Student: Which surface of the target, a bacterial PAC domain-containing protein, does this 64-residue minibinder cover?

The target sequence is: MKPILAPYVPIADLVAKTFGEDVEVVLHDLSDPQHSVVYVANNKVTGRQVGESFRHLITKAIHSPGESGDVNPNFYFRHEGRLIRSSSSIIRDENGHIAGAFCINVDTTRITRQIDMLAQMLPGIDKGVLPLLPDEENEDVCPVDTNRTVMEIMTDLVDNITGDIPSGSMTREKRIELIRFMDQRGVFLVKGAIDRVAEKLGISKVTVYSYLDEVRGKR

The starting binder is: SREERRERMKKLEKFLDAWEAAKTKAELRKAVNDYMEAIKGSKSLPDQAGWAIGEILLGWIKNN

Structure prediction before any mutation:
């Protein structure tokens, strides 16, 4: 096990022991994506074993692209019929490069059963009145119906920054100022952001790259 | 949509199955390339994230 990951082993044990049999912790070494799992505390939740791949981590990453930080909480997926609530944090080395991930998987079966039991005590109630778990029993991924995509978030951010000002009336200096503001907030970390910003500002991709170089001091 | 999510999961699961089963660099590269081809040109953010991950994995395969 890499030294940067070793301190997380007792933390994984602590979390699993603190919260009981419904909580599993998985530690990943992301320098080996094919066999990323290097430690598991309480593997009864998903049956994850050392030497397995980043399967659940990648599935979460692809379906939660709106999360911009290292912490990605409360992603739901089904595993062998059980609804699992998965949360993860990226582990970075001294240089800020991704070294691994620390993942907490919660088996919600006991909670969902108690919700169902309580709902049975309210005969005749419309189940749509209660905030219930996702209805998609056979869905491998159970996102909240209102999850926004990264592109929608980026579009809203760009629109809020540009306001109601028509792109044709915007000066070069204003465009550079807006691009600096967007860069500081991580807009350009998103794939496709260059194209979208170019469209919204009424300029070419080449011009967006040129302004980015200017605001980043690379000229 | 619900159908788009199901189709996306099918492509992803096919990739992950091939990734986990691969025993050679050529098989790893094929798993990634097949996935990237299946999502090529998609404007959805999940598929764009999948494309970015595919590019990272191809780089990893080249260097390891």
């Amino acid at each position: 096990m890499k030294p940067i990951l070793a301190p997380y082993v007792p933390i994984a044990d602590l979390v699993a022991k603190t919260f009981g049999e419904d909580v599993e912790v998985v530690l990943h070494d992301l320098s080996d994506p094919q066999h990323s799992v290097v430690y598991v505390a309480n593997n009864k939740v998903t049956g994850r074993q050392v030497g397995e791949s980043f399967r659940h981590l990648i599935t979460k990453a692809i379906h939660s692209p709106g999360e911009s930080g290292d912490v990605n909480p409360n992603f739901y997926f089904r595993h062998e019929g059980r609804l699992i609530r998965s949360s993860s944090s990226i582990i970075r080395d001294e240089n800020g490069h991704i070294a691994g991930a620390f993942c907490i998987n919660v088996d919600t079966t006991r909670i969902t059963r108690q919700i169902d039991m309580l709902a049975q005590m309210l005969p005749g109630i419309d189940k749509g009145v209660l905030p219930l778990l996702p209805d998609e029993e056979n869905e491998d991924v159970c996102p909240v119906d209102t999850n926004r995509t990264v592109m929608e978030i980026m579009t809203d951010l760009v629109d809020n920054i540009t306001g109601d000002i028509p792109s044709g009336s915007m000066t070069r200096e204003k465009r550079i100022e807006l691009i600096r503001f967007m860069d500081q907030r991580g807009v350009f970390l998103v794939k496709g952001a260059i194209d979208r910003v170019a469209e919204k500002l009424g300029i070419s991709k080449v011009t967006v790259y040129s302004y980015l170089d200017e605001v980043r001091g690379k000229r | 949509s619900r159908e788009e999510r199901r189709e996306r999961m099918k492509k992803l699961e096919k990739f992950l199955d091939a990734w986990e089963a691969a025993k050679t660099k050529a098989e790893l590269r094929k798993a990634v390339n097949d996935y990237m081809e299946a999502i090529k040109g998609s404007k959805s953010l999940p598929d764009q994230a999948g494309w970015a991950i595919g590019e990272i994995l191809l780089g990893w395969i080249k260097n390891n």

Tutor: Mainly through its first and third helices, it covers the target's loop around Pro33 and Gln34, the nearby Ser53 and Phe54, and a helix bearing Arg55, Ile58, Thr59 and Ile62. Every structure and outcome we discuss is computed rather than measured. Each mutant is built on the best design so far, the incumbent, and compared with it.

Student: Is Trp19Ile/Ala49Lys likely to harm binding?

Tutor: No, it is predicted to help, and becomes the incumbent. In the third helix, Ala49 only grazes the target's Ile62, whereas Lys49 lies against it and hydrogen-bonds to the target backbone at Ser64 and Gly66. In the first helix, Ile19 gives up tryptophan's packing against target Pro33, Gln34 and Phe54. The pose also shifts, so neither change can take sole credit.

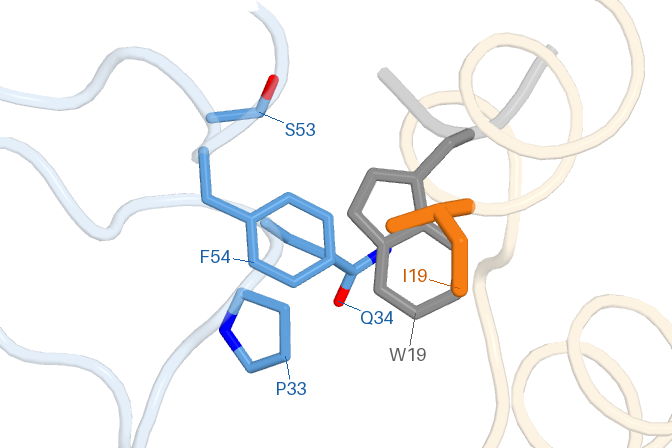
Trp19Ile beside target Pro33, Gln34 and Phe54, with the old side chain gray, the new one orange and target residues blue. In every panel, a dashed line is a polar contact in that particular model; the discussion ignores those that don't recur across predictions.

Student: Does Ile19Phe compromise binding relative to the incumbent?

Tutor: No, it is a predicted improvement, and is carried forward. Phe19 restores packing against target Pro33, Gln34 and Phe54, and the binder's Trp60 regains contact with target Ser31 and Pro33. An aromatic ring probably spans this patch better than the shorter, branched isoleucine.

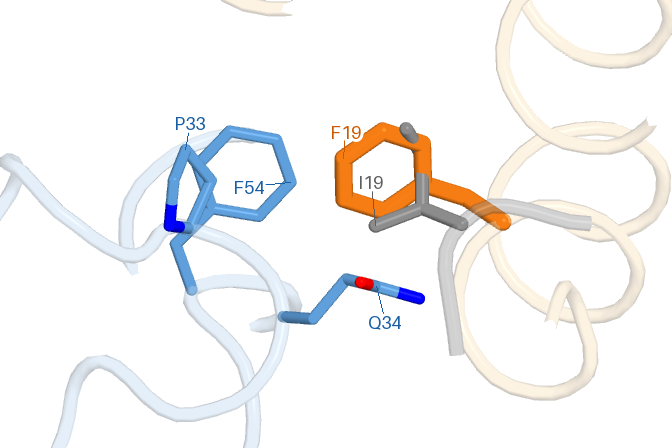
Ile19Phe beside target Pro33, Gln34 and Phe54.

Student: Is it correct to say that Pro46Gln/Lys49Ala outperforms the incumbent?

Tutor: No, it is predicted to underperform. Gln46 keeps proline's contact with target Ile62 and adds His63, but Ala49 cannot make lysine's hydrogen bonds to the target backbone. That loss is a plausible cause, though this pair alone cannot establish it.

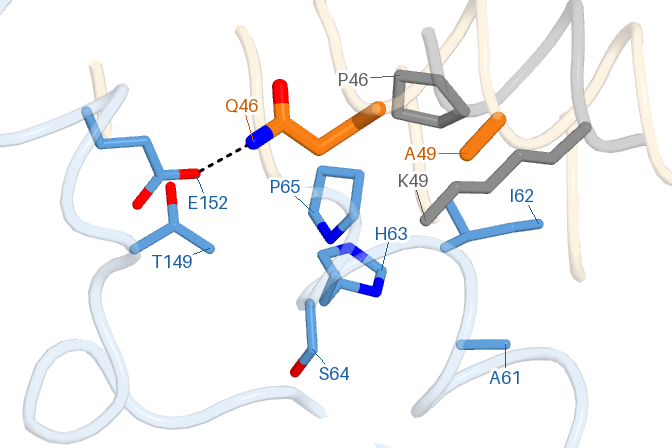
Pro46Gln/Lys49Ala near target Ala61, Ile62, His63, Ser64 and Pro65.

Student: Is Leu16Phe/Ile56Trp likely to be harmful?

Tutor: No, it is computed to be beneficial, and both changes join the incumbent. Phe16 keeps leucine's contacts with target Phe54 and Arg55 and also reaches Ile58. Ile56 has no lasting contact, while Trp56 rests against target Leu30, Pro33 and Phe54. Either larger ring could help by burying more nonpolar surface.

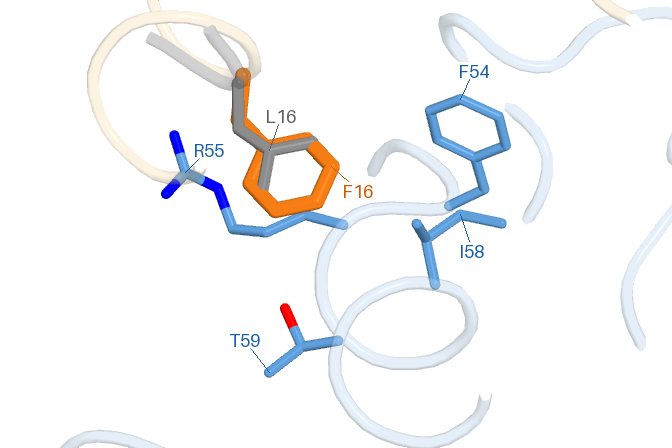
Leu16Phe among target Phe54, Arg55, Ile58 and Thr59.

Student: Does Phe16Leu/Arg29Lys compromise binding?

Tutor: No, in the predictions it roughly matches the incumbent, which stays. Leu16 loses touch with target Ile58, and position 29, in the binder's second helix, has no stable contact either way. Since restoring leucine seems to cost little, Trp56 probably supplies most of the preceding gain.

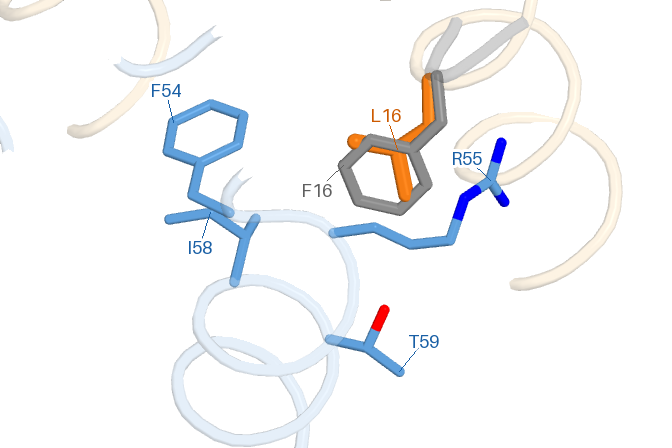
Phe16Leu among target Phe54, Arg55, Ile58 and Thr59.

Student: Does Leu57Lys outperform the incumbent?

Tutor: No, it is predicted to do far worse. Leu57, in the third helix, sits against target Pro33 and Phe54. With lysine, the binder cannot be placed reliably, so its new contacts are unknown. Burying a charge against those nonpolar rings is probably costly.

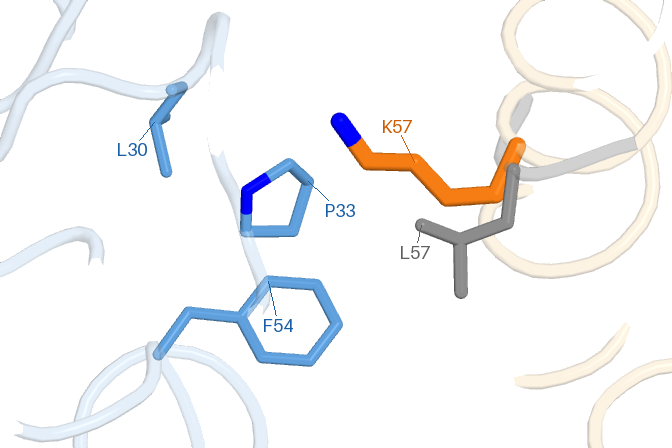
Leu57Lys, with the mutant laid onto the earlier design's pose, near target Leu30, Pro33 and Phe54.

Student: Is Leu12Val/Ala22Arg likely to harm binding?

Tutor: Yes, the predicted harm is large. Leu12 presses against target Ile62, which the shorter valine hardly reaches. Arg22, in a binder loop, keeps alanine's backbone hydrogen bond to target Gln34. Lost packing may explain the drop, but arginine could contribute too.

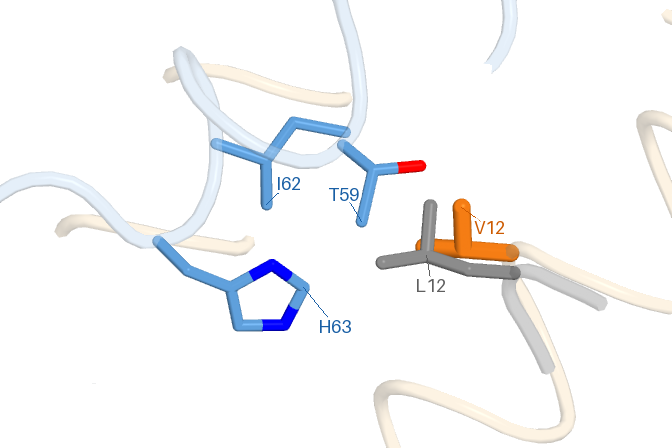
Leu12Val near target Thr59, Ile62 and His63.

Student: Does Phe16Leu/Lys49Gly compromise binding?

Tutor: Yes, the modelled binding suffers. Leu16 again loses target Ile58, while Gly49 forfeits the hydrogen bonds to target Ser64 and Gly66, and packing around Ile62 loosens. Phe16Leu appears tolerated alongside Arg29Lys, so suspicion falls on replacing the lysine. Glycine may also destabilize the helix.

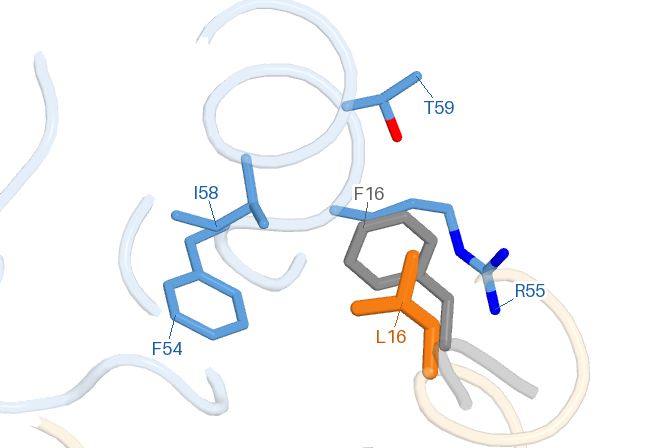
Phe16Leu beside target Phe54, Arg55 and Ile58.

Student: Is it correct that Glu20Tyr outperforms the incumbent?

Tutor: No, it falls far behind in the predictions. Glu20, in the first helix, hydrogen-bonds to target Ser53 and forms a salt bridge with Arg55. Tyrosine loses both, touching target Gln34, His35 and Ser53 instead. Extra packing apparently cannot replace a well-placed negative charge.

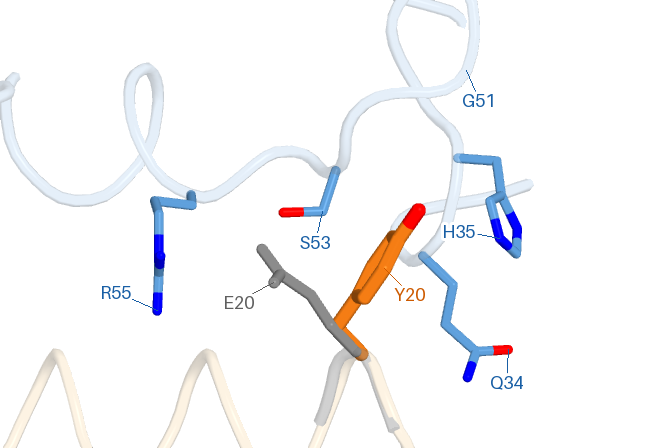
Glu20Tyr near target Gln34, His35, Ser53 and Arg55.

Student: Is Ala22Leu/Leu28Val likely to be harmful?

Tutor: Yes, it is expected to weaken binding. Leu22 retains the backbone hydrogen bond to target Gln34, but Val28, in the second helix, only brushes that glutamine, where Leu28 rests against it. Shorter reach may matter, although the changes are not separated.

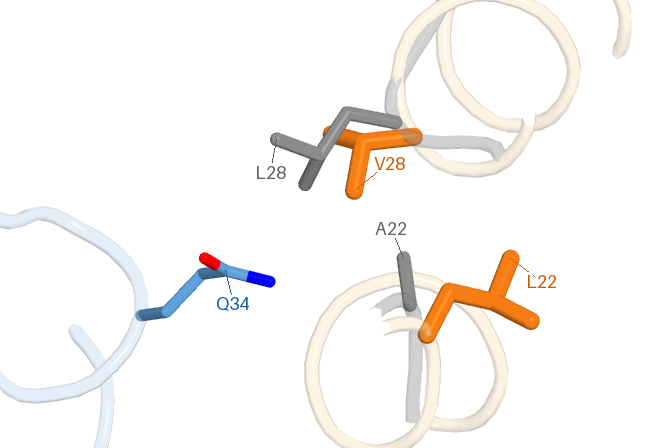
Ala22Leu/Leu28Val around target Gln34.

Student: Does Arg8Ser/Ala22Tyr compromise binding?

Tutor: Yes, severely, by prediction. Ser8 still hydrogen-bonds to target His63, and Tyr22 keeps the backbone bond to target Gln34, so the local contacts do not explain it. Elsewhere, the binder's Arg2 loses its salt bridge to target Glu137 and approaches the like-charged target Arg148, which may contribute.

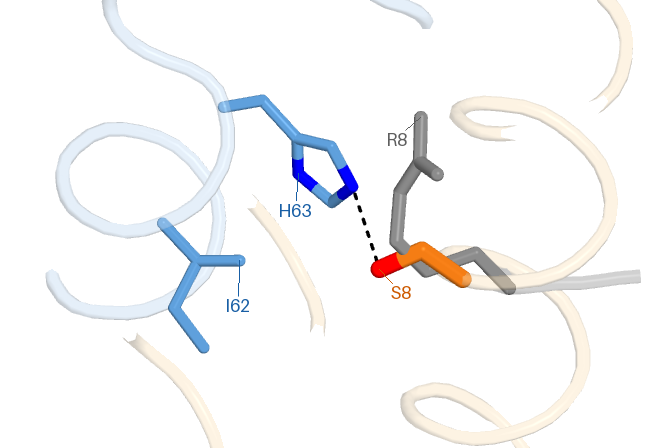
Arg8Ser beside target Ile62 and His63.

Student: Would Leu12Tyr/Pro46Trp outperform the incumbent?

Tutor: No, its computed performance is far worse. Both new rings keep contact with target Ile62 and add His63, so the contacts offer no clear explanation. The extra bulk may fit awkwardly, and touching more of the target need not help.

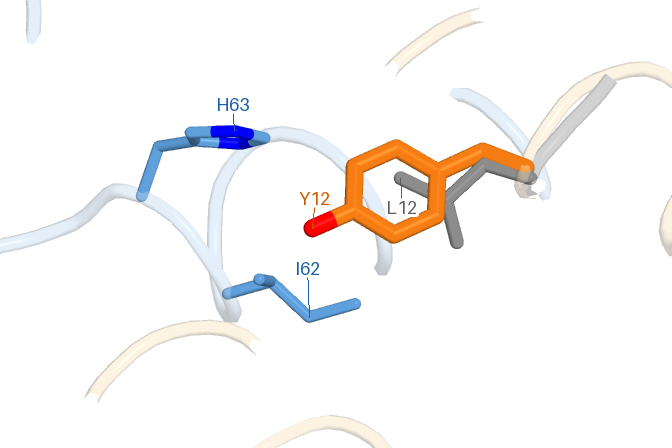
Leu12Tyr, with the old binder laid onto the new pose, beside target Ile62 and His63.

Student: Is Glu13Pro/Leu28Pro likely to harm binding?

Tutor: Yes, a large loss is predicted. Binder position 13 only skims target Arg55 either way, while Pro28 loses most of leucine's contact with target Gln34. Both prolines fall in helices and lack the backbone hydrogen that helical bonding uses, so they may distort the binder.

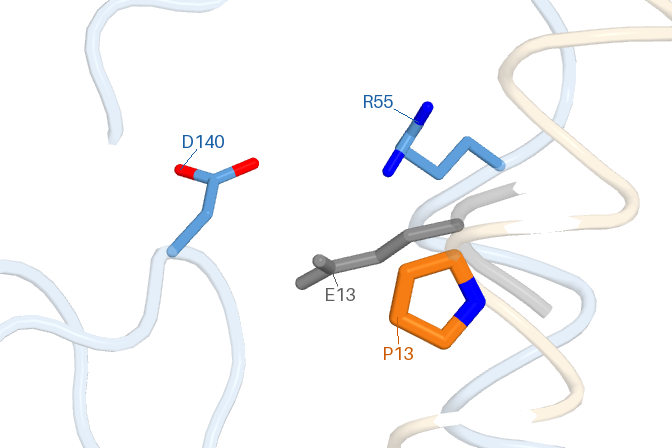
Glu13Pro near target Arg55 and Asp140.

Student: Does Leu57Trp compromise binding?

Tutor: Yes, greatly, according to the predictions. Trp57 still touches target Pro33 and Phe54, but the binder's neighboring Trp56 loses Pro33 and meets target Ile98. That suggests crowding. Taken with the lysine mutant, it implies that this site suits a nonpolar side chain of moderate size.

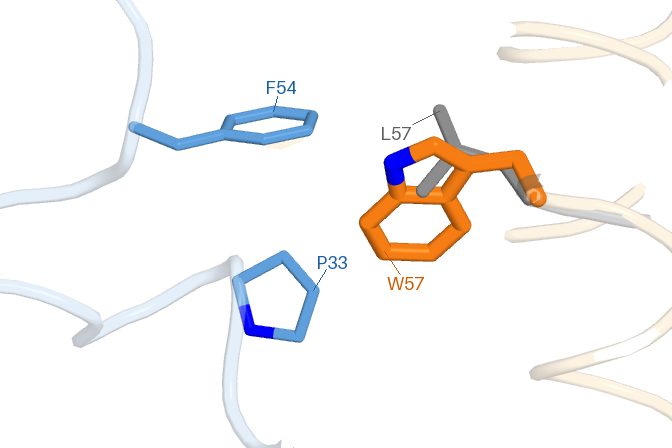
Leu57Trp beside target Pro33 and Phe54.

Student: Is it correct to say that Phe15Asn outperforms the incumbent?

Tutor: No, it is predicted to underperform by a wide margin. Phe15, in the first helix, lies against target Phe54, whereas the small, polar asparagine makes no lasting contact. This probably leaves a gap in the aromatic cluster around that target ring.

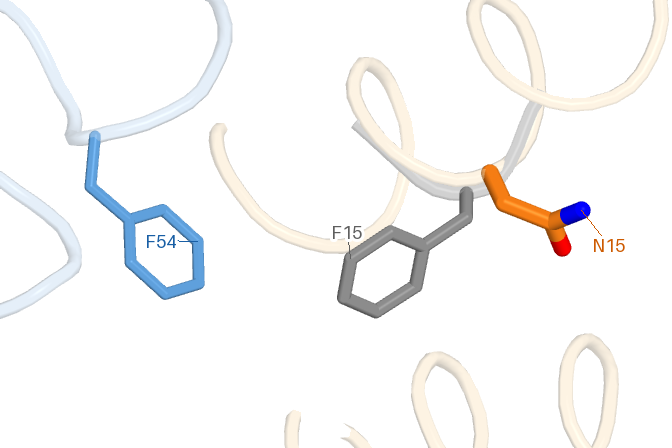
Phe15Asn beside target Phe54.

Student: Is Phe16Leu/Pro46Gln likely to be harmful?

Tutor: No, it is predicted to be about neutral, and the incumbent stays. Leu16 gives up target Ile58, while Gln46 keeps target Ile62 and adds His63. With glutamine tolerated here, the drop with Pro46Gln/Lys49Ala more likely comes from losing lysine.

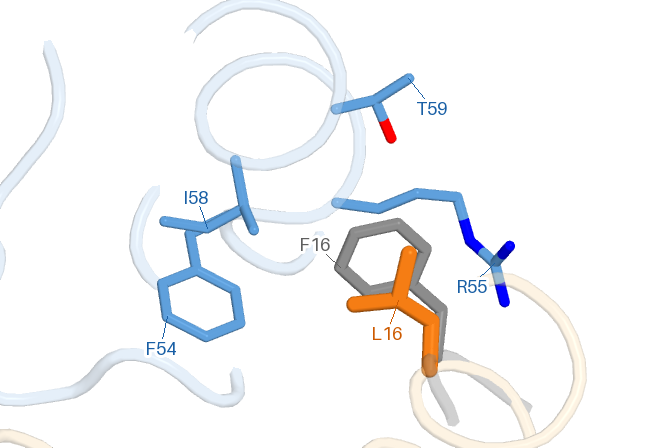
Phe16Leu near target Phe54, Arg55, Ile58 and Thr59.

Student: Does Phe15Asp/Glu20Asp compromise binding?

Tutor: Yes, the modelled binding is far worse. Asp20 preserves the hydrogen bond to target Ser53 and the salt bridge to Arg55, though not the packing against Ser53. Asp15 loses target Phe54, as asparagine does. That could account for the drop, but shortening Glu20 may add to it.

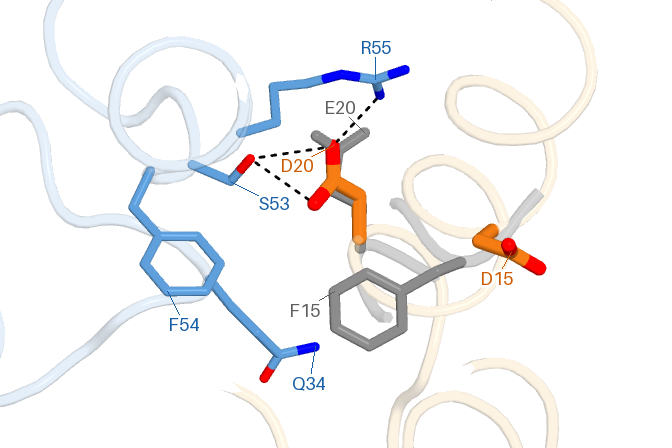
Phe15Asp/Glu20Asp near target Gln34, Ser53, Phe54 and Arg55.

Student: Does Phe19Tyr outperform the incumbent?

Tutor: No, it is predicted to underperform. Tyr19 keeps the packing against target Pro33, Gln34 and Phe54 and the backbone bond to Gln34, so the contacts leave this unexplained. Perhaps the added hydroxyl is partly buried without a partner.

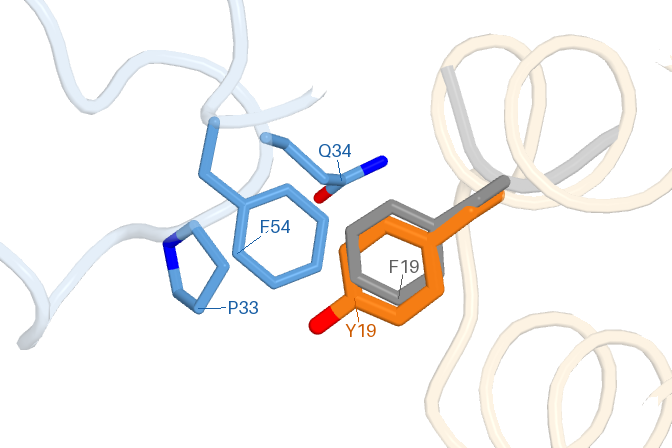
Phe19Tyr beside target Pro33, Gln34 and Phe54.

Student: Which design comes out best overall?

Tutor: The one carrying Leu16Phe/Trp19Phe/Ala49Lys/Ile56Trp relative to the start. It is predicted to bind far better than the starting binder, with a confidently modelled interface.

Its sequence is: SREERRERMKKLEKFFDAFEAAKTKAELRKAVNDYMEAIKGSKSLPDQKGWAIGEWLLGWIKNN

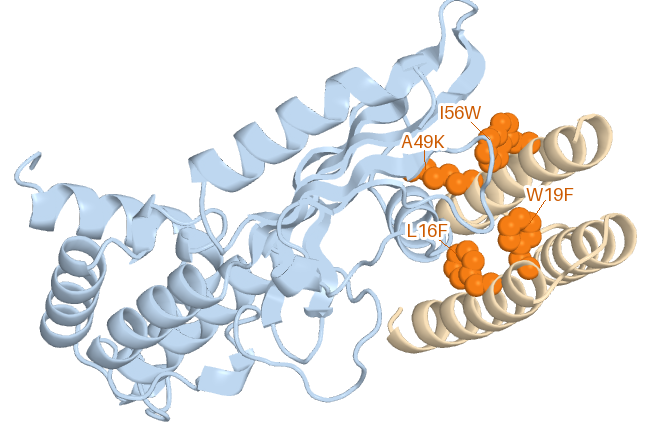
The whole final complex, with the target pale blue, the binder pale orange and side chains that differ from the start as orange spheres.

Student: So what does this target want from a binder?

Tutor: The predictions favor a snug nonpolar cluster around target Pro33 and Phe54, built from the binder's aromatic Phe15, Phe19 and Trp56 and its medium-sized Leu57, with Trp60 alongside. They also favor polar anchors: binder Glu20 facing target Ser53 and Arg55, and binder Lys49 reaching past target Ile62 to the backbone of Ser64 and Gly66. The binder's Leu12 and Ile53 add aliphatic packing against that isoleucine. Binder positions 16 and 46 appear more forgiving, accepting leucine and glutamine respectively.

Within the binder, the predictions disfavor small polar residues at 15, lysine or tryptophan at 57, and tyrosine at 19 or 20. With less certainty, since the changes come in pairs, they also argue against resizing Leu12, shortening Leu28 or Lys49, enlarging Ala22, and putting prolines into the first two helices.